Scientist: A tyrosine sits at the start of a helix in this site, with a tryptophan and two arginines nearby. The target is a methylated-DNA-[protein]-cysteine S-methyltransferase DNA binding domain-containing protein from Propionibacteriales, and the design is an 88-residue helical minibinder.

The target sequence is: MDEANEPGDLPERVRRAVRRVPPGTVVTYGDIAELVDTGPRQVGRIMATDAADTPWWRVVNASGRLPAGLLDEARKHWLDEQTISDPAASRVDLSAKRATWLLDPPSGGD

The starting design is: GIELVREEIKKAVKYIKDNGLDDEEKDDIIGSLLMYFGRMGLELEKFKEVYEEVKKLAEENPELKEIYELIAEDMKDVIEAREEEENQ

Backbone model:
């Protein structure tokens, strides 16, 4: 039984969606929200309780940023994953690094 | 601390206002703040303190009130959820 496809436990669905973001890419809170049919604020709230077990640094706001208090830790991950090349970057370039395929179903034919 | 959190909130609110962000972009920024609050590991009483400051900022800044109230609404939900967990 594939329980992963059932609607239901929203926090689990959010965490699964975040874990699917490939290293070296990012998405926005809105991208995750659209994928799991909720809002970006609810995504942030959910990630707040379990962020340690998910690649939280791969979810950024619409400007490609995270709050300044998270930047030191996030940059380590971004450099390791080649999401950024400048160790002092304050944001990720969403036009270059956004994992937009998560928003479009893999069935390219409609 | 609280001072850093207050400054992050003010920066986010000013950015939303100055750039006339739409609801989706605004909600995205608020989502990142909520995630940040959780990662800081603030004790519930400290988080309530920040919540009260946000409510005060909403009242003190009529032009920004709508944005501050959205943030306060989400923080209230977090507080209620955490209080429910502690009372179980």
């Amino acid at each position: 039984m594939d329980e992963a496809n059932e609607p239901g436990d929203l926090p689990e669905r959010v965490r699964r969606a975040v874990r699917r973001v490939p290293p070296g890419t990012v998405v926005t809170y809105g991208d995750i929200a659209e994928l799991v049919d909720t809002g970006p604020r609810q995504v942030g709230r959910i990630m707040a309780t379990d962020a340690a077990d998910t690649p939280w640094w791969r979810v950024v706001n619409a400007s490609g940023r995270l709050p300044a208090g998270l930047l030191d830790e996030a940059r380590k991950h971004w450099l390791d994953e080649q999401t950024i090349s400048d160790p002092a970057a304050s944001r990720v370039d969403l036009s270059a690094k956004r994992a937009t395929w998560l928003l479009d179903p893999p069935s390219g034919g409609d | 601390g609280i001072e850093l959190v207050r400054e992050e909130i003010k920066k986010a609110v000013k950015y939303i206002k100055d750039n006339g962000l739409d609801d989706e972009e605004k909600d995205d920024i608020i989502g990142s703040l909520l995630m940040y609050f959780g990662r800081m590991g603030l004790e519930l009483e400290k988080f309530k303190e920040v919540y009260e400051e946000v409510k005060k900022l909403a009242e003190e800044n009529p032009e920004l009130k709508e944005i501050y109230e959205l943030i306060a609404e989400d923080m209230k939900d977090v507080i209620e959820a955490r209080e429910e967990e502690e009372n179980q």

How do they meet?

Colleague: Every structure and binding effect here is inferred by computation, not observed in an experiment. The binder's second helix lies across that tyrosine, target Y29, and reaches the tryptophan, W56. Its first helix meets target P67 and A68, while its fourth faces the arginines, R41 and R45.

Scientist: What does M35A do, in the binder's second helix?

Colleague: It is predicted to be deleterious. The methionine lies against target Y29, G44, M47, W56 and L70, whereas alanine reaches only Y29. New contacts between the fourth helix and the target arginines apparently cannot make up for leaving this hydrophobic patch uncovered. M35 stays.

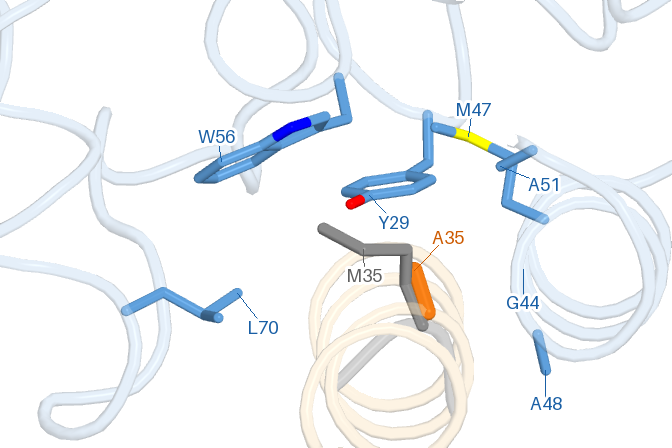
Binder edit M35A, with the old side chain gray, the new one orange, and target residues including Y29, M47, W56 and L70 blue. Dashes in these pictures mark polar contacts in a single prediction; the discussion ignores those that don't recur across predictions.

Scientist: And Y15E, in the first helix?

Colleague: The prediction is neutral. Tyrosine only grazes target S63, and glutamate forms a hydrogen bond with it. Elsewhere, target R45 gains a salt bridge to binder D77 and loses contact with binder V78. The new hydrogen bond may do little more than replace one to water. The working design keeps Y15.

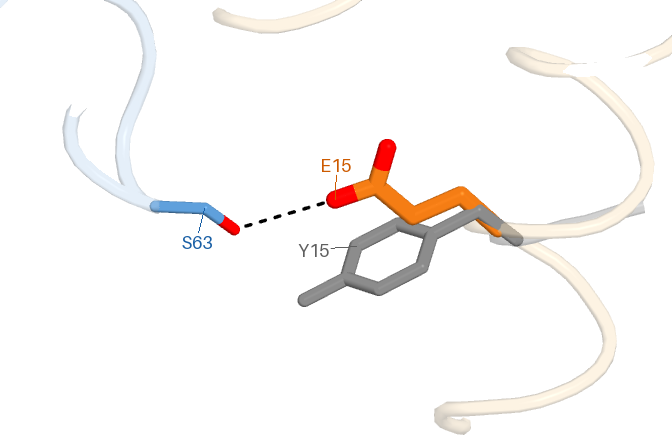
Binder edit Y15E beside target S63.

Scientist: What about E8Q in the first helix together with D28L in the second?

Colleague: That pair is predicted to be strongly deleterious. Binder E8 originally hydrogen-bonds to the backbone of target A68, and D28 to the backbone of target Y29, G30 and A62. The variant cannot be placed reliably, so its contacts are unknown. Leucine's side chain cannot form hydrogen bonds, which makes it a suspect, but neither edit is isolated. Both are dropped.

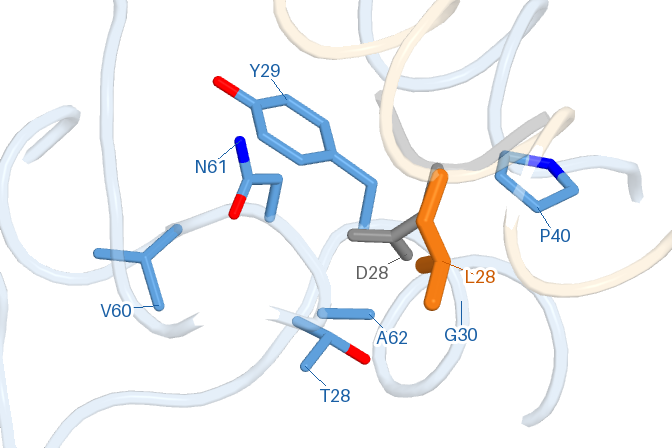
Binder edit D28L near target Y29, G30 and A62, with the variant laid onto the earlier design's pose.

Scientist: How does S32A fare, in the second helix?

Colleague: It is predicted to be neutral. Serine and alanine both rest against target Y29, which suggests that the hydroxyl contributes little here. The working design retains serine.

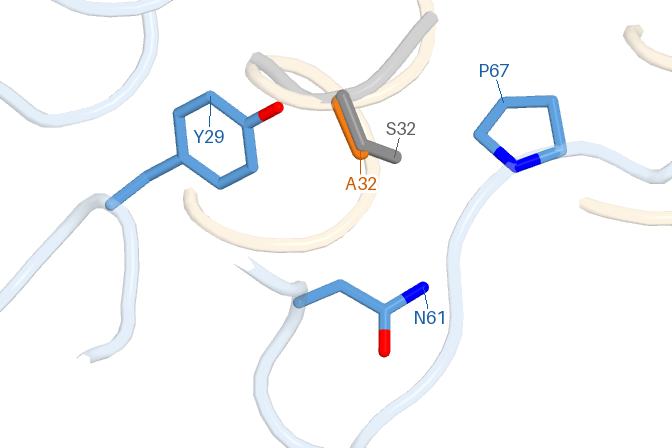
Binder edit S32A with target Y29, N61 and P67.

Scientist: Farther along that helix, what comes of R39K?

Colleague: A neutral result is predicted. Lysine keeps arginine's salt bridge to target E73 and its contacts with target W56 and L70, and also touches A51. Either residue offers a positive charge on a long nonpolar stem, which may explain the tie. This variant is not carried forward.

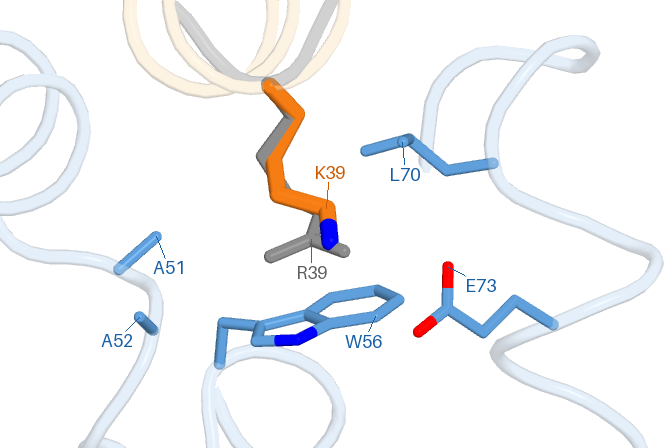
Binder edit R39K among target A51, W56, L70 and E73.

Scientist: What happens with D28Q?

Colleague: This edit is predicted to be beneficial. Glutamine preserves the hydrogen bonds to the backbone of target Y29, G30 and A62, and adds packing against G30 and P40. It is longer than aspartate and can both donate and accept hydrogen bonds, which plausibly suits this exposed backbone. Elsewhere, binder E8 gains a bond to the backbone of target G69, and binder M35 loses touch with target G44. The working design now carries Q28.

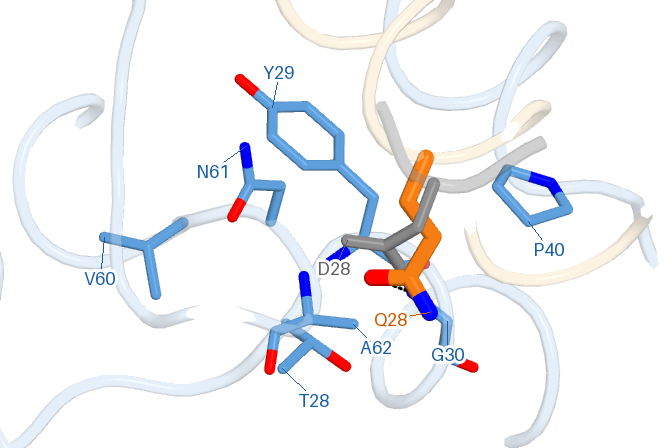
Binder edit D28Q with target Y29, G30, P40 and A62.

Scientist: On that background, what does S32M do?

Colleague: It is predicted to be deleterious. Serine sits against target Y29 and P67, and methionine extends to N61 and L66 as well. However, binder Q28 loses its hydrogen bond to the backbone of target Y29. The extra bulk may disturb the neighbouring polar contacts, and S32 stays.

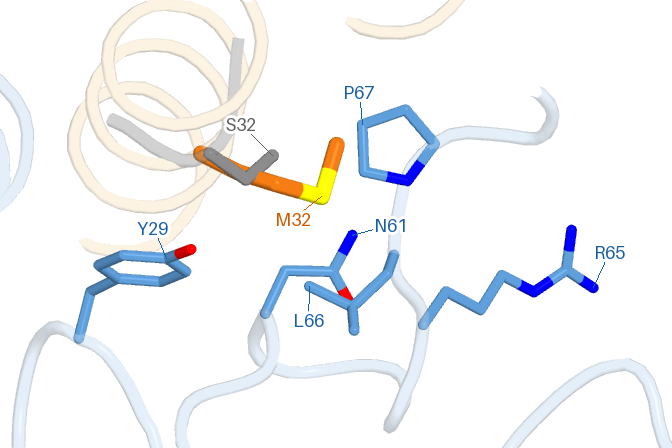
Binder edit S32M near target Y29, N61, L66 and P67.

Scientist: And M35A, now that Q28 is present?

Colleague: Again the prediction is deleterious. Contacts with target M47, W56 and L70 disappear, leaving alanine against Y29 alone. Binder L34 also loses target R41, as it does in the earlier alanine variant. Agreement across both backgrounds suggests that this patch needs a side chain with reach. Methionine remains.

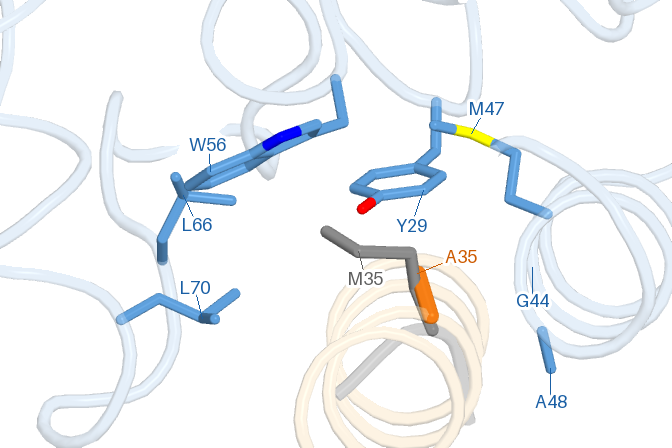
Binder edit M35A facing target Y29, M47, W56 and L70.

Scientist: Suppose Q28E and M35W come together?

Colleague: Together they are predicted to be strongly deleterious. Glutamate hydrogen-bonds to target T28 and keeps the G30 backbone bond, but loses those to Y29 and A62. Unlike glutamine, it has no side-chain donor to offer. Tryptophan keeps methionine's partners and adds target A48 and A51. This variant alone cannot divide the blame, and neither edit is kept.

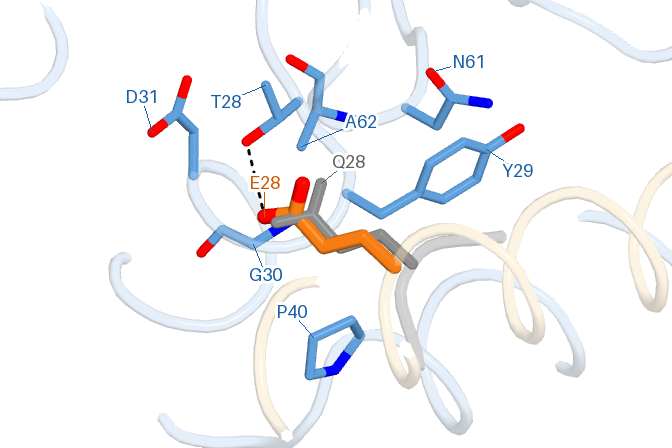
Binder edit Q28E beside target T28, Y29, G30 and A62.

Scientist: What is the effect of S32I?

Colleague: The predicted effect is strongly deleterious. Isoleucine adds target V60 and N61 to serine's contacts, but binder Q28 loses its backbone bond to target Y29, E8 its bond to target G69, and D27 its salt bridge to target R41. With alanine tolerated and methionine unfavourable, the likely problem is size, made worse by branching close to the backbone. Serine is retained.

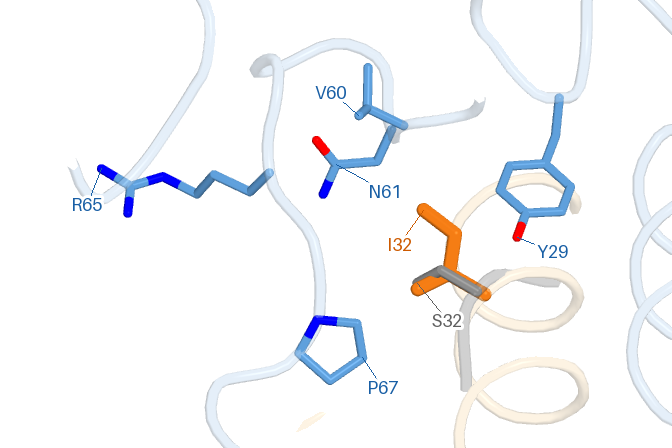
Binder edit S32I with target Y29, V60, N61 and P67.

Scientist: How about M35W by itself?

Colleague: That is predicted to be deleterious. Tryptophan gains target A48 and A51 and keeps M47 and W56, but gives up target L70. A rigid ring may follow this surface less well than flexible methionine, which stays. The setback is smaller than with Q28E included, suggesting that glutamate carries its own cost in that pair.

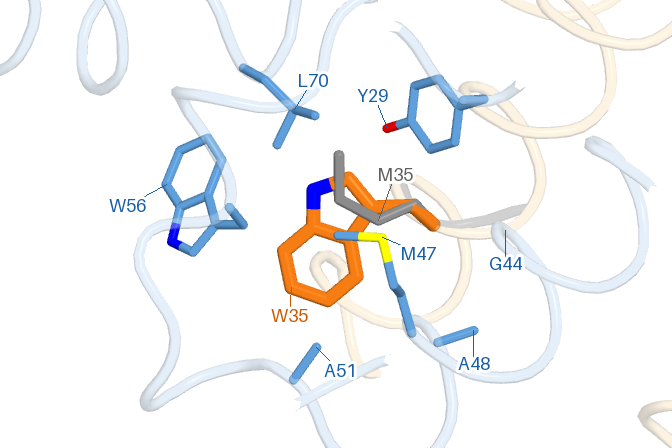
Binder edit M35W among target M47, A48, A51, W56 and L70.

Scientist: What do the neighbouring edits D27W and Q28N do?

Colleague: They are predicted to be strongly deleterious. Tryptophan still lies against target P40 and R41 but cannot form aspartate's salt bridge. The shorter asparagine keeps the backbone bonds to target Y29 and G30, while losing the A62 bond and the packing against G30 and P40. Binder M35 also slips off target L70. Either edit could be responsible, and both are discarded.

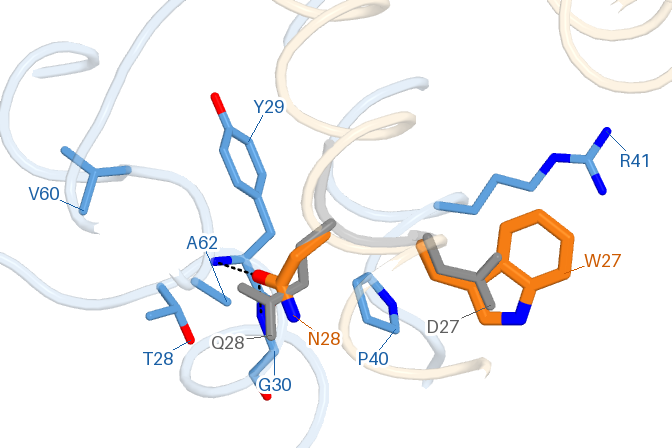
Binder edits D27W and Q28N near target Y29, G30, P40, R41 and A62.

Scientist: And I29T with R39K, both in the second helix?

Colleague: The combination is predicted to be beneficial. Isoleucine rests against target N61, which threonine only brushes. Lysine keeps the salt bridge to target E73 and adds A51, and binder Y15 gains a hydrogen bond to target S63. The earlier neutral prediction for R39K hints at a role for threonine, but that background differs, and the contacts do not settle it. Both edits enter the working design.

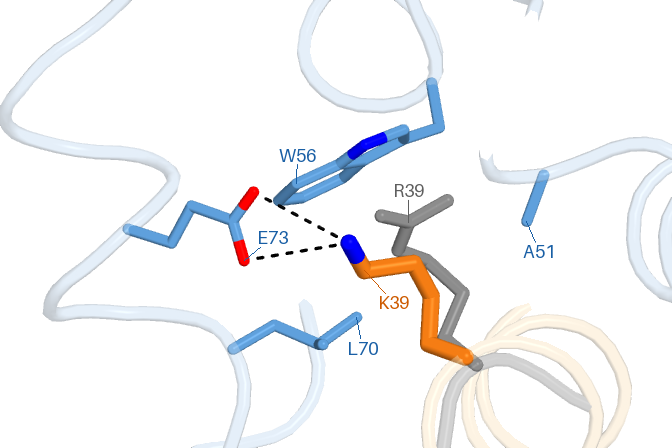
Binder edit R39K beside target A51, W56, L70 and E73.

Scientist: In the fourth helix, what does D77E do?

Colleague: It is predicted to be deleterious. Both aspartate and glutamate form a salt bridge with target R45, so the contacts do not explain the difference. The longer side chain might cost more to hold in place. D77 stays.

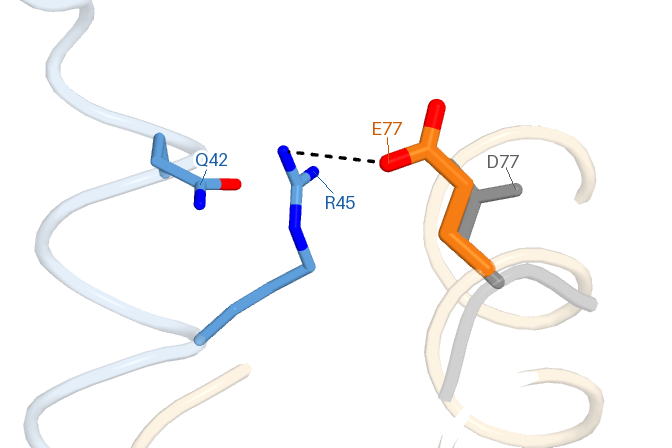
Binder edit D77E with target Q42 and R45.

Scientist: What about V78L, next to it?

Colleague: Here the prediction is beneficial. Leucine lies against target R45, as valine does. The changes appear around target R41, which gains packing from binder L70 and a salt bridge from binder E73 while losing its bridge to binder D27. Leucine's greater reach and preference for helices may seat the fourth helix better. The working design takes L78.

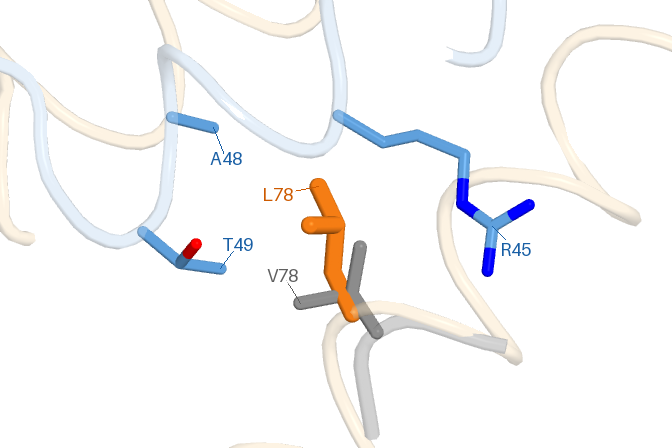
Binder edit V78L near target R45, A48 and T49.

Scientist: Back in the second helix, how does G31A fare?

Colleague: It is predicted to be neutral. Glycine lies just within reach of target Y29, P40, R41 and G44. Alanine makes firmer contact with Y29, while binder Q28 loses its packing against target G30. There seems to be room for a methyl group but no net reward, and glycine remains.

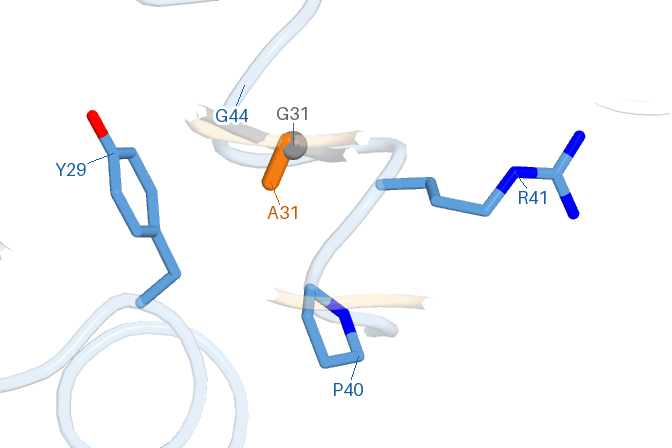
Binder edit G31A among target Y29, P40, R41 and G44.

Scientist: What does E8F do in the first helix?

Colleague: That edit is predicted to be strongly deleterious. Glutamate lies against target P67 and A68 and hydrogen-bonds to the backbone of A68 and G69. Phenylalanine retains only the packing against A68. A target helix begins there, and its exposed backbone amides probably suit a carboxylate far better than an aromatic ring. E8 is kept.

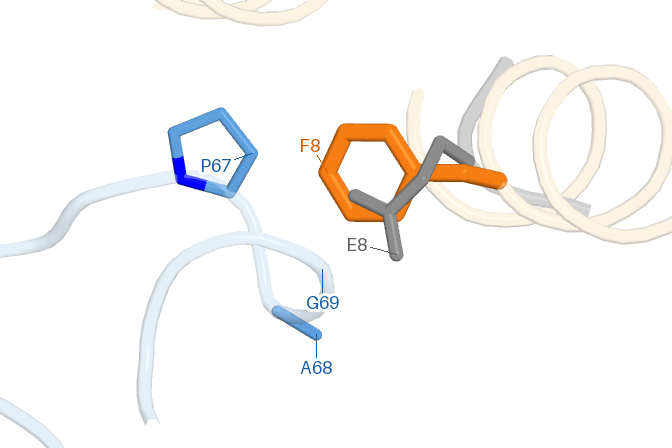
Binder edit E8F beside target P67, A68 and G69.

Scientist: And E25F with D27V, early in the second helix?

Colleague: The pair is predicted to be strongly deleterious. In the working design, E25 skims target A62, and D27 lies against target P40 and R41. No dependable binding arrangement emerges for the variant. Replacing acids with hydrophobic groups near an arginine could weaken the modelled attraction or unsettle the helix, but the edits cannot be separated. Neither is adopted.

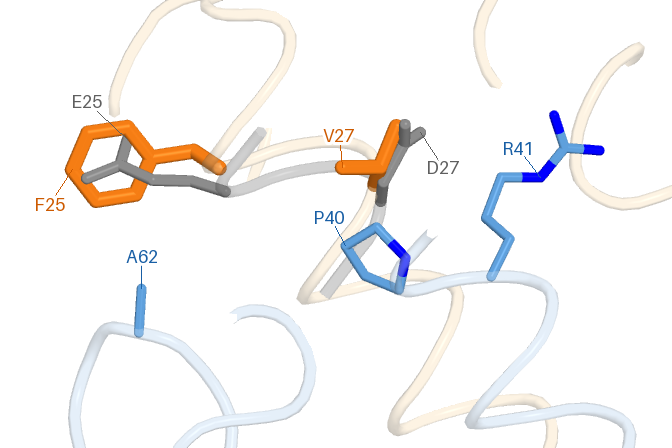
Binder edits E25F and D27V with target P40, R41 and A62.

Scientist: Which design comes out best overall?

Colleague: The one carrying D28Q, I29T, R39K and V78L. Relative to the start, these edits together are predicted to be strongly beneficial, and the interface is modelled with confidence.

Its sequence is: GIELVREEIKKAVKYIKDNGLDDEEKDQTIGSLLMYFGKMGLELEKFKEVYEEVKKLAEENPELKEIYELIAEDMKDLIEAREEEENQ

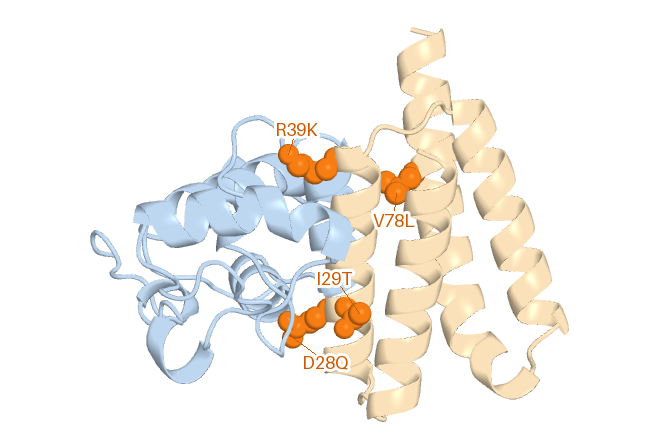
The whole final complex, with the target pale blue, the binder pale orange, and side chains that differ from the start as orange spheres.

Scientist: So what does this target want from a binder?

Colleague: The predictions favor polar side chains that meet its exposed backbone. Glutamate at binder position 8 bonds to target A68 and G69. Glutamine at 28 bonds, in the final design, to the backbone of target G30 and A62, and also to T28. Against target Y29, binder position 32 does best when small, as serine or alanine. At 35, methionine suits target M47, W56 and L70 better than alanine or tryptophan does. Binder Y36, never varied, covers target P67 and L70, and a long positive residue at 39 pairs with target E73.

Around target R41 and R45, the favored design combines acids for the charged tips, binder E73, D74 and D77, with nonpolar packing from binder I30, L34, L70 and L78. Aspartate is preferred to glutamate at 77, and leucine to valine at 78. The predictions argue against an aromatic ring at 8 and bulk at 32. Less certainly, since those edits come in pairs, they also discourage hydrophobic replacements at 25, 27 and 28, and exchanging Q28 for asparagine or glutamate.